The surface covered by this nanobody lies on an SDR family oxidoreductase from a Gemmatimonadota bacterium, where an acidic helix leads through a short loop into a strand.

Target sequence: MQGIAGRTILITGASRGLGAALAVAFGRAGARVAICARDGQALDAVAEAVVETGAVCYTRALDVRDEGKVEAWVRGAEQALGTPAVLVNNASALGPRVAIAEHDVAAWRETLDVNLTGAFLTSRAVLPFMLHRGDGVILNVSSGAAAPPRVEWGAYAVSKHALEGLSLNLAAELAGTGVRVNIVDPGAMRTEMRAAAYPTEDPAGVKLAAEVTGVFLWLAGDEAREVTGQRFRADEWAERRSSP

Starting binder: QVQLQESGGGLVQAGGSLRLSCAASGGTFSRSNMGWFRQAPGKEREFVAASLPSGGRTYYADSVRGRFTISRDNAKNTVYLEMNSLKPEDTAVYYCAADPPDDGVYGFLPEEVFWGQGTQVTVSS

Structure prediction before any mutation:
């Protein structure tokens, strides 16, 4: 994918699932990869997988709700790897699968803080670098739970809807700057989060996280340099690309 | 100032084996990321193998996994590459690489890496 090699890619929630698969996919494309997640051991394992692609990887164990640690991570990634070119906001908490009327208040706040405020904090931290360069892209990972409305998705569904609103408003504010913001719904993936959400589902019928990385690489690359303020479903994007 | 000296290159027939050595001086070898890269004529330098200082962890490019083994001897400040089942495609100049530790950084940054002079490996059909 042209336009990725040598560029610095920041990924949150990268210790497992889609985030881990994205870190490896960007490494294979020649990027320099900066990752964060709460689980430092799992994060180190992903960094090792990135090194096996021949890429360099910068890691920090952190919670995206921690403003100071997010700022330090972004600054450290810039110092170690170079100017941030791509931010993937993938860190997410599922929270309780309950009716909103029965939702625990602390769990509600936590889910919104991780899924929405965390993406705001990381975006706020990278934007000065991207704006100075006149180039960059923020990819916000949403969910099918954001729309249409779903019963007993609690704060998770609300948080993803809010993240899409943040994405669209930020894209509008960044018009003409060379910095882009897009939304990706990766769809159903064989991940620990999905297994927790649907415990009776047969995982063999669900895509691997590595199978849904292509749209992220495309959005980060030169072919998508005019693409901003848009929402993508990974499966629909893949079908269009397989039909030349 | 880190200095790296490779040795052990040469001509070998396909299916054969070679052992490369890289002696390091002027730095903190035991705490450095050590690795091997290679460059075939007309191609970019590519990653082959890495030995990280902590835990003795090693990493390999897919093209050499199962055939090559990286190891290090901290007492001799030397990193080795054992190359088995060699193929003509392995023909290249092999470079030793050292990257002193930086907190949270895994792998090698080309602009910060100390390189050896290289040693030629030629695998004939």
């Amino acid at each position: 994918m042209q336009g990725i090699a040598g560029r610095t890619i920041l990924i949150t929630g990268a210790s497992r699932g889609l985030g881990a698969a994205l870190a490896v996919a960007f490494g294979r494309a020649g990027a320099r990869v900066a990752i964060c997640a709460r689980d430092g051991q799992a994060l180190d394992a992903v960094a090792e997988a990135v090194v096996e692609t021949g890429a360099v990887c910068y890691t920090r164990a952190l919670d995206v709700r921690d403003e100071g640690k997010v700022e330090a991570w972004v600054r450290g990634a810039e110092q170690a790897l170079g100017t941030p070119a791509v931010l993937v906001n993938n860190a997410s908490a599922l929270g309780p699968r309950v009716a909103i009327a029965e939702h625990d208040v602390a769990a509600w706040r936590e889910t919104l803080d991780v899924n929405l405020t965390g993406a705001f904090l990381t975006s706020r931290a990278v934007l000065p670098f991207m704006l100075h360069r006149g180039d960059g892209v923020i990819l916000n990972v949403s969910s099918g739970a954001a729309a249409p409305p779903r019963v007993e998705w609690g704060a998770y569904a609300v948080s993803k809807h809010a993240l899409e609103g943040l994405s669209l408003n930020l894209a509008a504010e960044l018009a003409g700057t060379g910095v882009r913001v897009n939304i990706v719904d990766p769809g159903a993936m064989r991940t620990e989060m999905r297994a927790a959400a649907y415990p009776t589902e047969d995982p063999a019928g669900v895509k691997l996280a590595a199978e849904v990385t292509g749209v992220f690489l495309w959005l980060a690359g030169d072919e998508a340099r005019e693409v901003t303020g848009q929402r993508f479903r990974a499966d629909e994007w893949a079908e269009r690309r397989s039909s030349p | 100032q880190v200095q790296l000296q490779e040795s052990g290159g040469g001509l070998v027939q396909a299916g054969g084996s070679l052992r490369l050595s890289c002696a390091a001086s002027g730095g903190t070898f035991s705490r450095s990321n050590m690795g091997w890269f290679r460059q075939a004529p007309g191609k970019e330098r590519e990653f082959v193998a890495a030995s990280l200082p902590s835990g003795g962890r090693t990493y390999y490019a897919d093209s050499v996994r199962g055939r090559f083994t990286i190891s290090r001897d901290n007492a001799k400040n030397t990193v080795y590459l054992e190359m088995n089942s060699l193929k003509p495609e392995d023909t290249a100049v092999y470079y030793c690489a050292a990257d002193p530790p930086d907190d949270g950084v895994y792998g090698f940054l080309p602009e910060e890496v100390f390189w050896g002079q290289g040693t030629q490996v030629t695998v004939s059909s």

Residues are numbered sequentially along each chain, not by an antibody scheme. Initially, the binder's CDR2 faces target E48, V51 and E52 on the helix, while CDR3 runs along target C57 to T59 on the strand. All structures and outcomes here are computed predictions, plausible but untested by experiment. Each candidate is built on the best design so far, called the template.

## G104N and E111D

In CDR3, G104 makes a backbone hydrogen bond with target T59, and E111 forms a salt bridge with target R32. Is G104N with E111D an upgrade over the starting design?

Yes, it is a predicted upgrade, and both substitutions carry forward. Both interactions survive, and N104 adds packing against target Y58, although binder D103 loses its bridge to target R60 and binder L109 leaves target R32. The new packing may help, but neither substitution is tested alone.

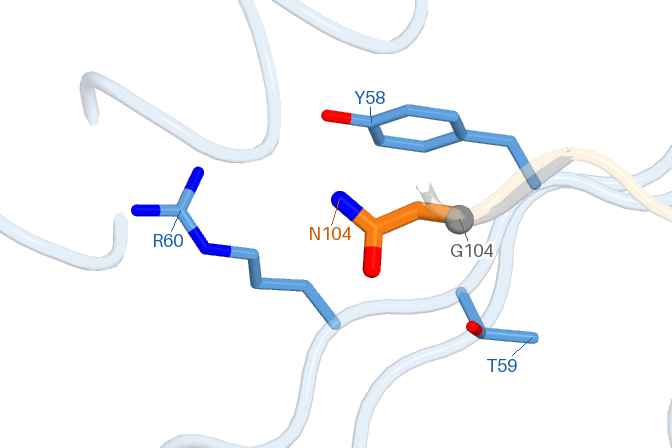
G104N, with the old residue gray, the new one orange, and target Y58, T59 and R60 blue. Each close-up shows one of several predicted models, with close polar atoms joined by dashes; some don't hold up in repeat predictions, and the text doesn't count them.

## G55L

G55 in CDR2 has no lasting contact with the target. What would you expect from G55L?

Expect much stronger binding; this candidate becomes the template. L55 only grazes target E48, while binder Y59 gains packing against target V51. So light a touch hardly explains the gain, though replacing a flexible glycine may steady the loop.

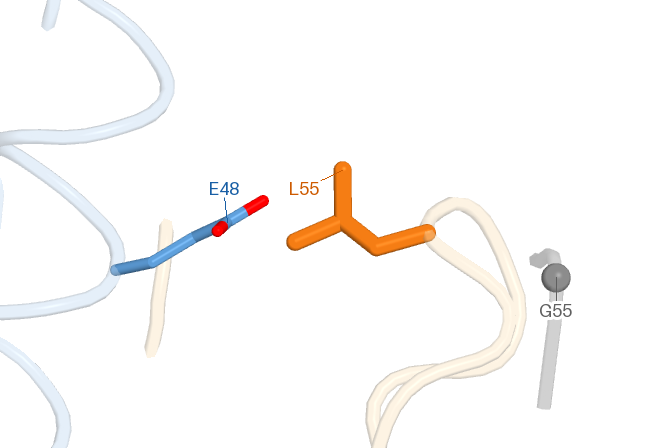
G55L beside target E48, with the old binder laid onto the new pose.

## Y59R

Binder Y59 rests against target E48, V51 and E52. True or false: Y59R would boost affinity.

False; predicted affinity goes down, and the template stands. R59 forms salt bridges with both glutamates but loses target V51. Covering that hydrophobic spot with a ring may be worth more than pairing exposed charges.

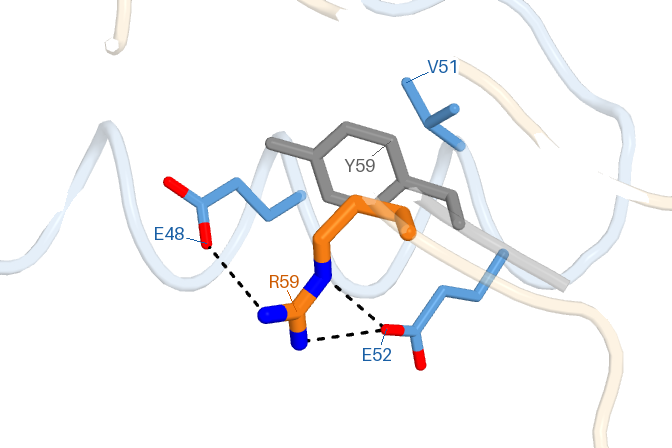
Y59R with target E48, V51 and E52.

## T58I and D103E

Neither T58 in CDR2 nor D103 in CDR3 steadily touches the target in the template. Is the candidate with T58I and D103E a stronger binder?

No, it is modelled as far weaker and is dropped. Neither new residue makes a lasting contact, though binder Y106 gains packing against target V51. The contacts do not explain the loss.

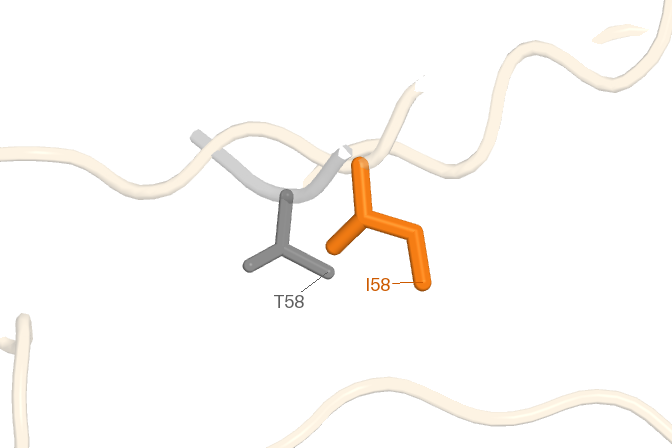
T58I, with no target residue near enough to draw.

## F108Y

F108 in CDR3 just brushes V56 in the target's loop. Is F108Y an upgrade?

No, it is a large predicted downgrade, so F108 stays. The candidate cannot be placed reliably on the target, leaving no contacts to interpret. Perhaps the added hydroxyl disturbs how CDR3 folds.

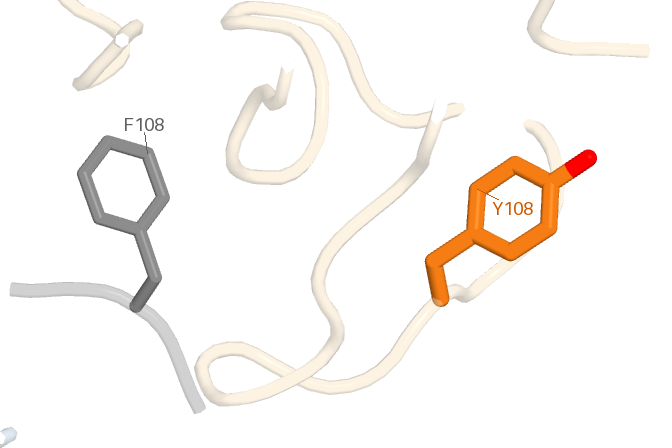
F108Y laid onto the earlier design's pose, with no target residue near enough to draw.

## Y59H and D103M

Binder Y59 covers target E48, V51 and E52, while binder D103 has no steady partner. What should happen with Y59H and D103M together?

Expect much weaker binding; neither is kept. H59 still lies against target E48 and V51, and hydrogen-bonds to the former's backbone, but loses E52. M103 finds no partner. Binder F47 shifts from target E52 and G54 to V51, binder N104 leaves target Y58, and binder D62 comes near the like charge of target E52. This rearrangement may be costly, though the blame cannot be divided between the substitutions.

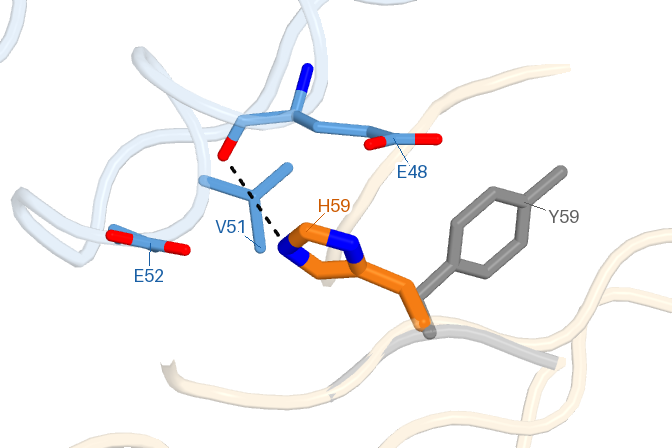
Y59H with target E48, V51 and E52, the old binder laid onto the new pose.

## L109F

L109 in CDR3 sits against target V56. True or false: L109F would raise affinity.

False; computed affinity falls sharply, and the template is unchanged. No dependable bound arrangement emerges, so it is only a guess that the rigid ring fits poorly here.

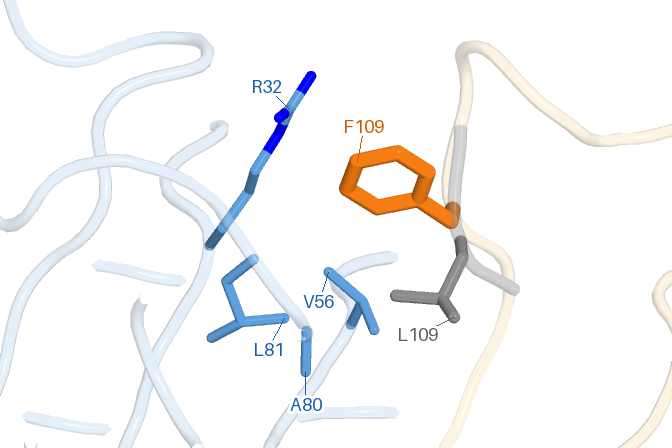
L109F with target R32, V56, A80 and L81.

## N104H and G107I

Binder N104 leans on target Y58 and pairs its backbone with target T59, while binder G107 skims target V51 and V56. Does the candidate with N104H and G107I bind more strongly than the template?

No, it is predicted to bind far more weakly and is set aside. Its position on the target is uncertain. Isoleucine may crowd a space that suits glycine, but the histidine could also be responsible.

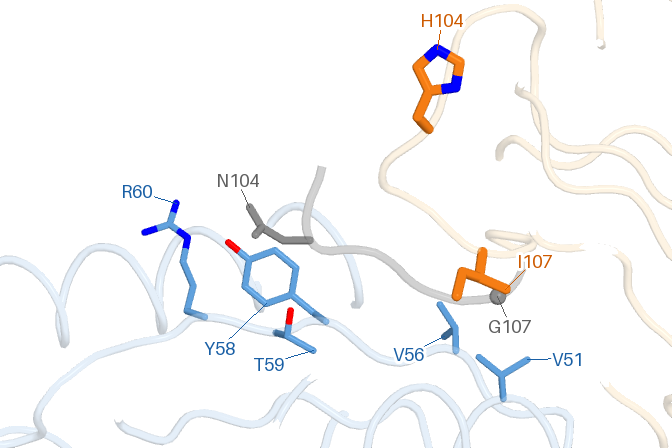
N104H and G107I laid onto the earlier design's pose, with target V51, V56, Y58, T59 and R60.

## R57K

R57 in CDR2 forms a salt bridge with target E48. Is R57K an upgrade?

Yes, a modelled upgrade, and K57 joins the template. Lysine makes the same bridge, so the contacts leave the gain unexplained. Its more compact charged group may fit better beside the helix.

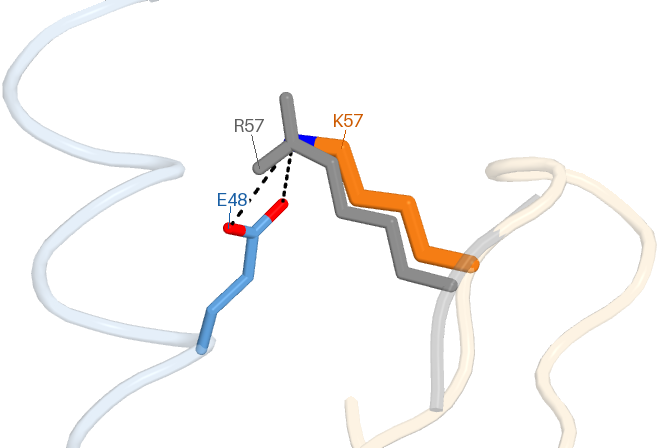
R57K with target E48.

## L109E

Binder L109 now packs against target V56 and A80. What would you expect from L109E?

Expect much weaker binding, so the template keeps leucine. E109 makes only glancing contact with those residues, and binder D111 loses its bridge to target R32. A carboxylate is probably a poor match for this nonpolar patch.

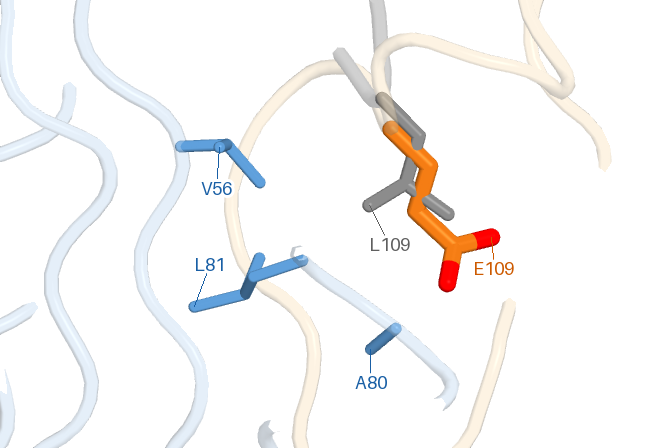
L109E with target V56, A80 and L81.

## Y106R

Y106 in CDR3 spans helix and strand. It packs against target D44, A47, E48 and T59, hydrogen-bonds to D44, and pairs its backbone with target C57. True or false: Y106R would boost affinity.

False; predicted affinity drops steeply, and tyrosine stays. R106 keeps the backbone bond and forms a salt bridge with target D44, but the packing disappears. A charge pair apparently cannot replace the surface that the ring buries.

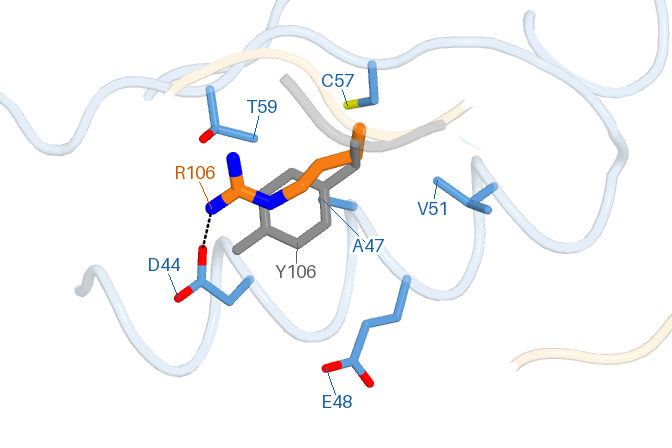
Y106R with target D44, A47, E48, V51, C57 and T59.

## S54I and L109R

S54 in CDR2 has no regular target contact, and binder L109 lies against target V56 and A80. Is the candidate with S54I and L109R a stronger binder?

Yes, it is computed to be stronger and becomes the template. I54 makes no steady contact, R109 packs only against target A80, and binder D111 loses its bridge to target R32. These contacts do not account for the gain. Arginine's long, flexible stem might suit the patch better than glutamate or phenylalanine, but the benefit could equally come from S54I.

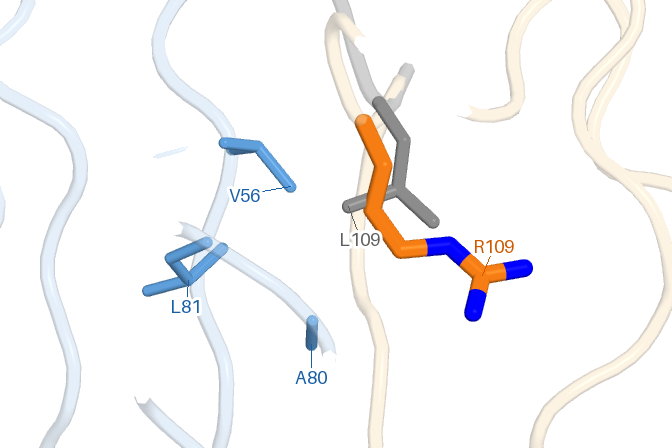
L109R with target V56, A80 and L81.

## Y106M

Binder Y106 now covers target D44, A47, V51 and T59, retaining its hydrogen bonds to D44 and the C57 backbone. Is Y106M an upgrade?

No, the prediction is a large downgrade, and the template holds. M106 keeps the backbone bond and packs against target D44, A47 and E48, but loses V51, T59 and the hydrogen bond to D44. Hydrophobic bulk alone seems insufficient.

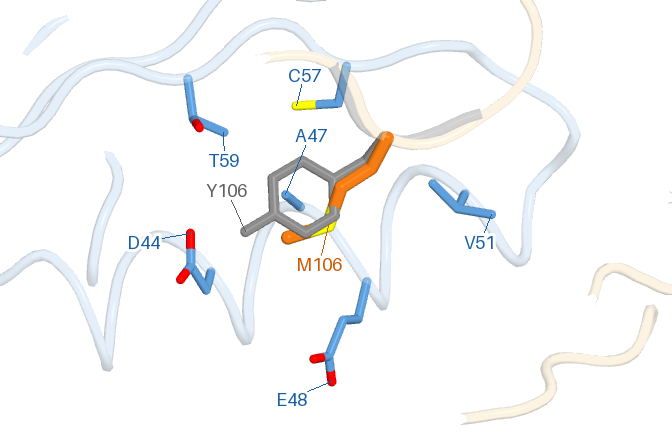
Y106M with target D44, A47, E48, V51, C57 and T59.

## F108Y beside R109

Binder F108 still lightly touches target V56. What would you expect from F108Y on the current template?

Expect far weaker binding again; it is not adopted. Y108 touches target V56 just as lightly, while binder Y59 loses a hydrogen bond to target E48. Two losses on different templates suggest that the hydroxyl is unwelcome, perhaps through an effect on loop shape.

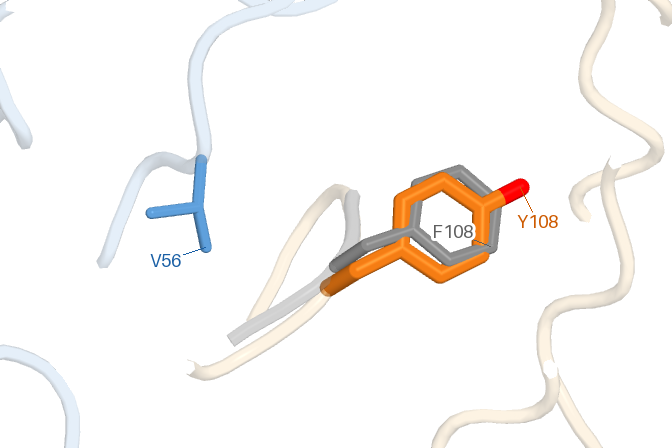
F108Y with target V56.

## What this target wants

The best design carries S54I, G55L, R57K, G104N, L109R and E111D, and is predicted to bind far better than the start, with a confidently modelled interface.

Final binder: QVQLQESGGGLVQAGGSLRLSCAASGGTFSRSNMGWFRQAPGKEREFVAASLPILGKTYYADSVRGRFTISRDNAKNTVYLEMNSLKPEDTAVYYCAADPPDDNVYGFRPDEVFWGQGTQVTVSS

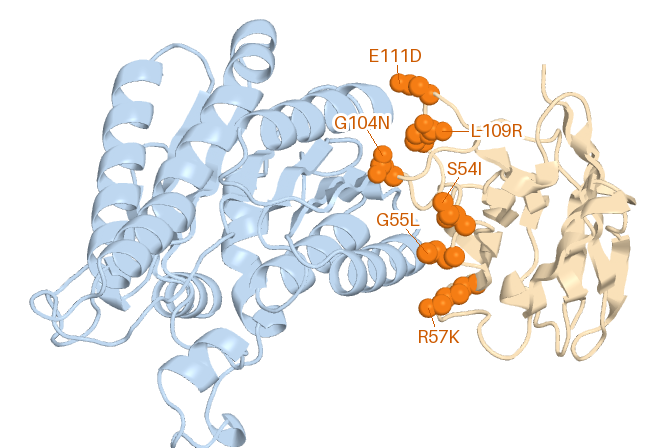
The whole final complex, with the target pale blue, the binder pale orange, and side chains that differ from the start as orange spheres.

The predictions favor two binder tyrosines at the core. Y59 covers target E48, V51 and E52, while Y106 spans helix and strand and hydrogen-bonds to target D44. Backbone bonds from binder N104 and Y106 hold CDR3 along target T59 and C57. Around this core, binder K57 and R65 pair with target E48 and E52, and binder F47 rests on target E52 and G54.

Elsewhere in the binder, they favor leucine over glycine at 55, lysine over arginine at 57, and phenylalanine over tyrosine at 108. Position 109 accommodates leucine, or arginine alongside S54I, but fares poorly with glutamate or phenylalanine. Binder T58, D103 and G107 are prudent to keep, although each is changed only in a pair. Above all, the predictions argue against trading either tyrosine's packing for salt bridges, however acidic the helix looks.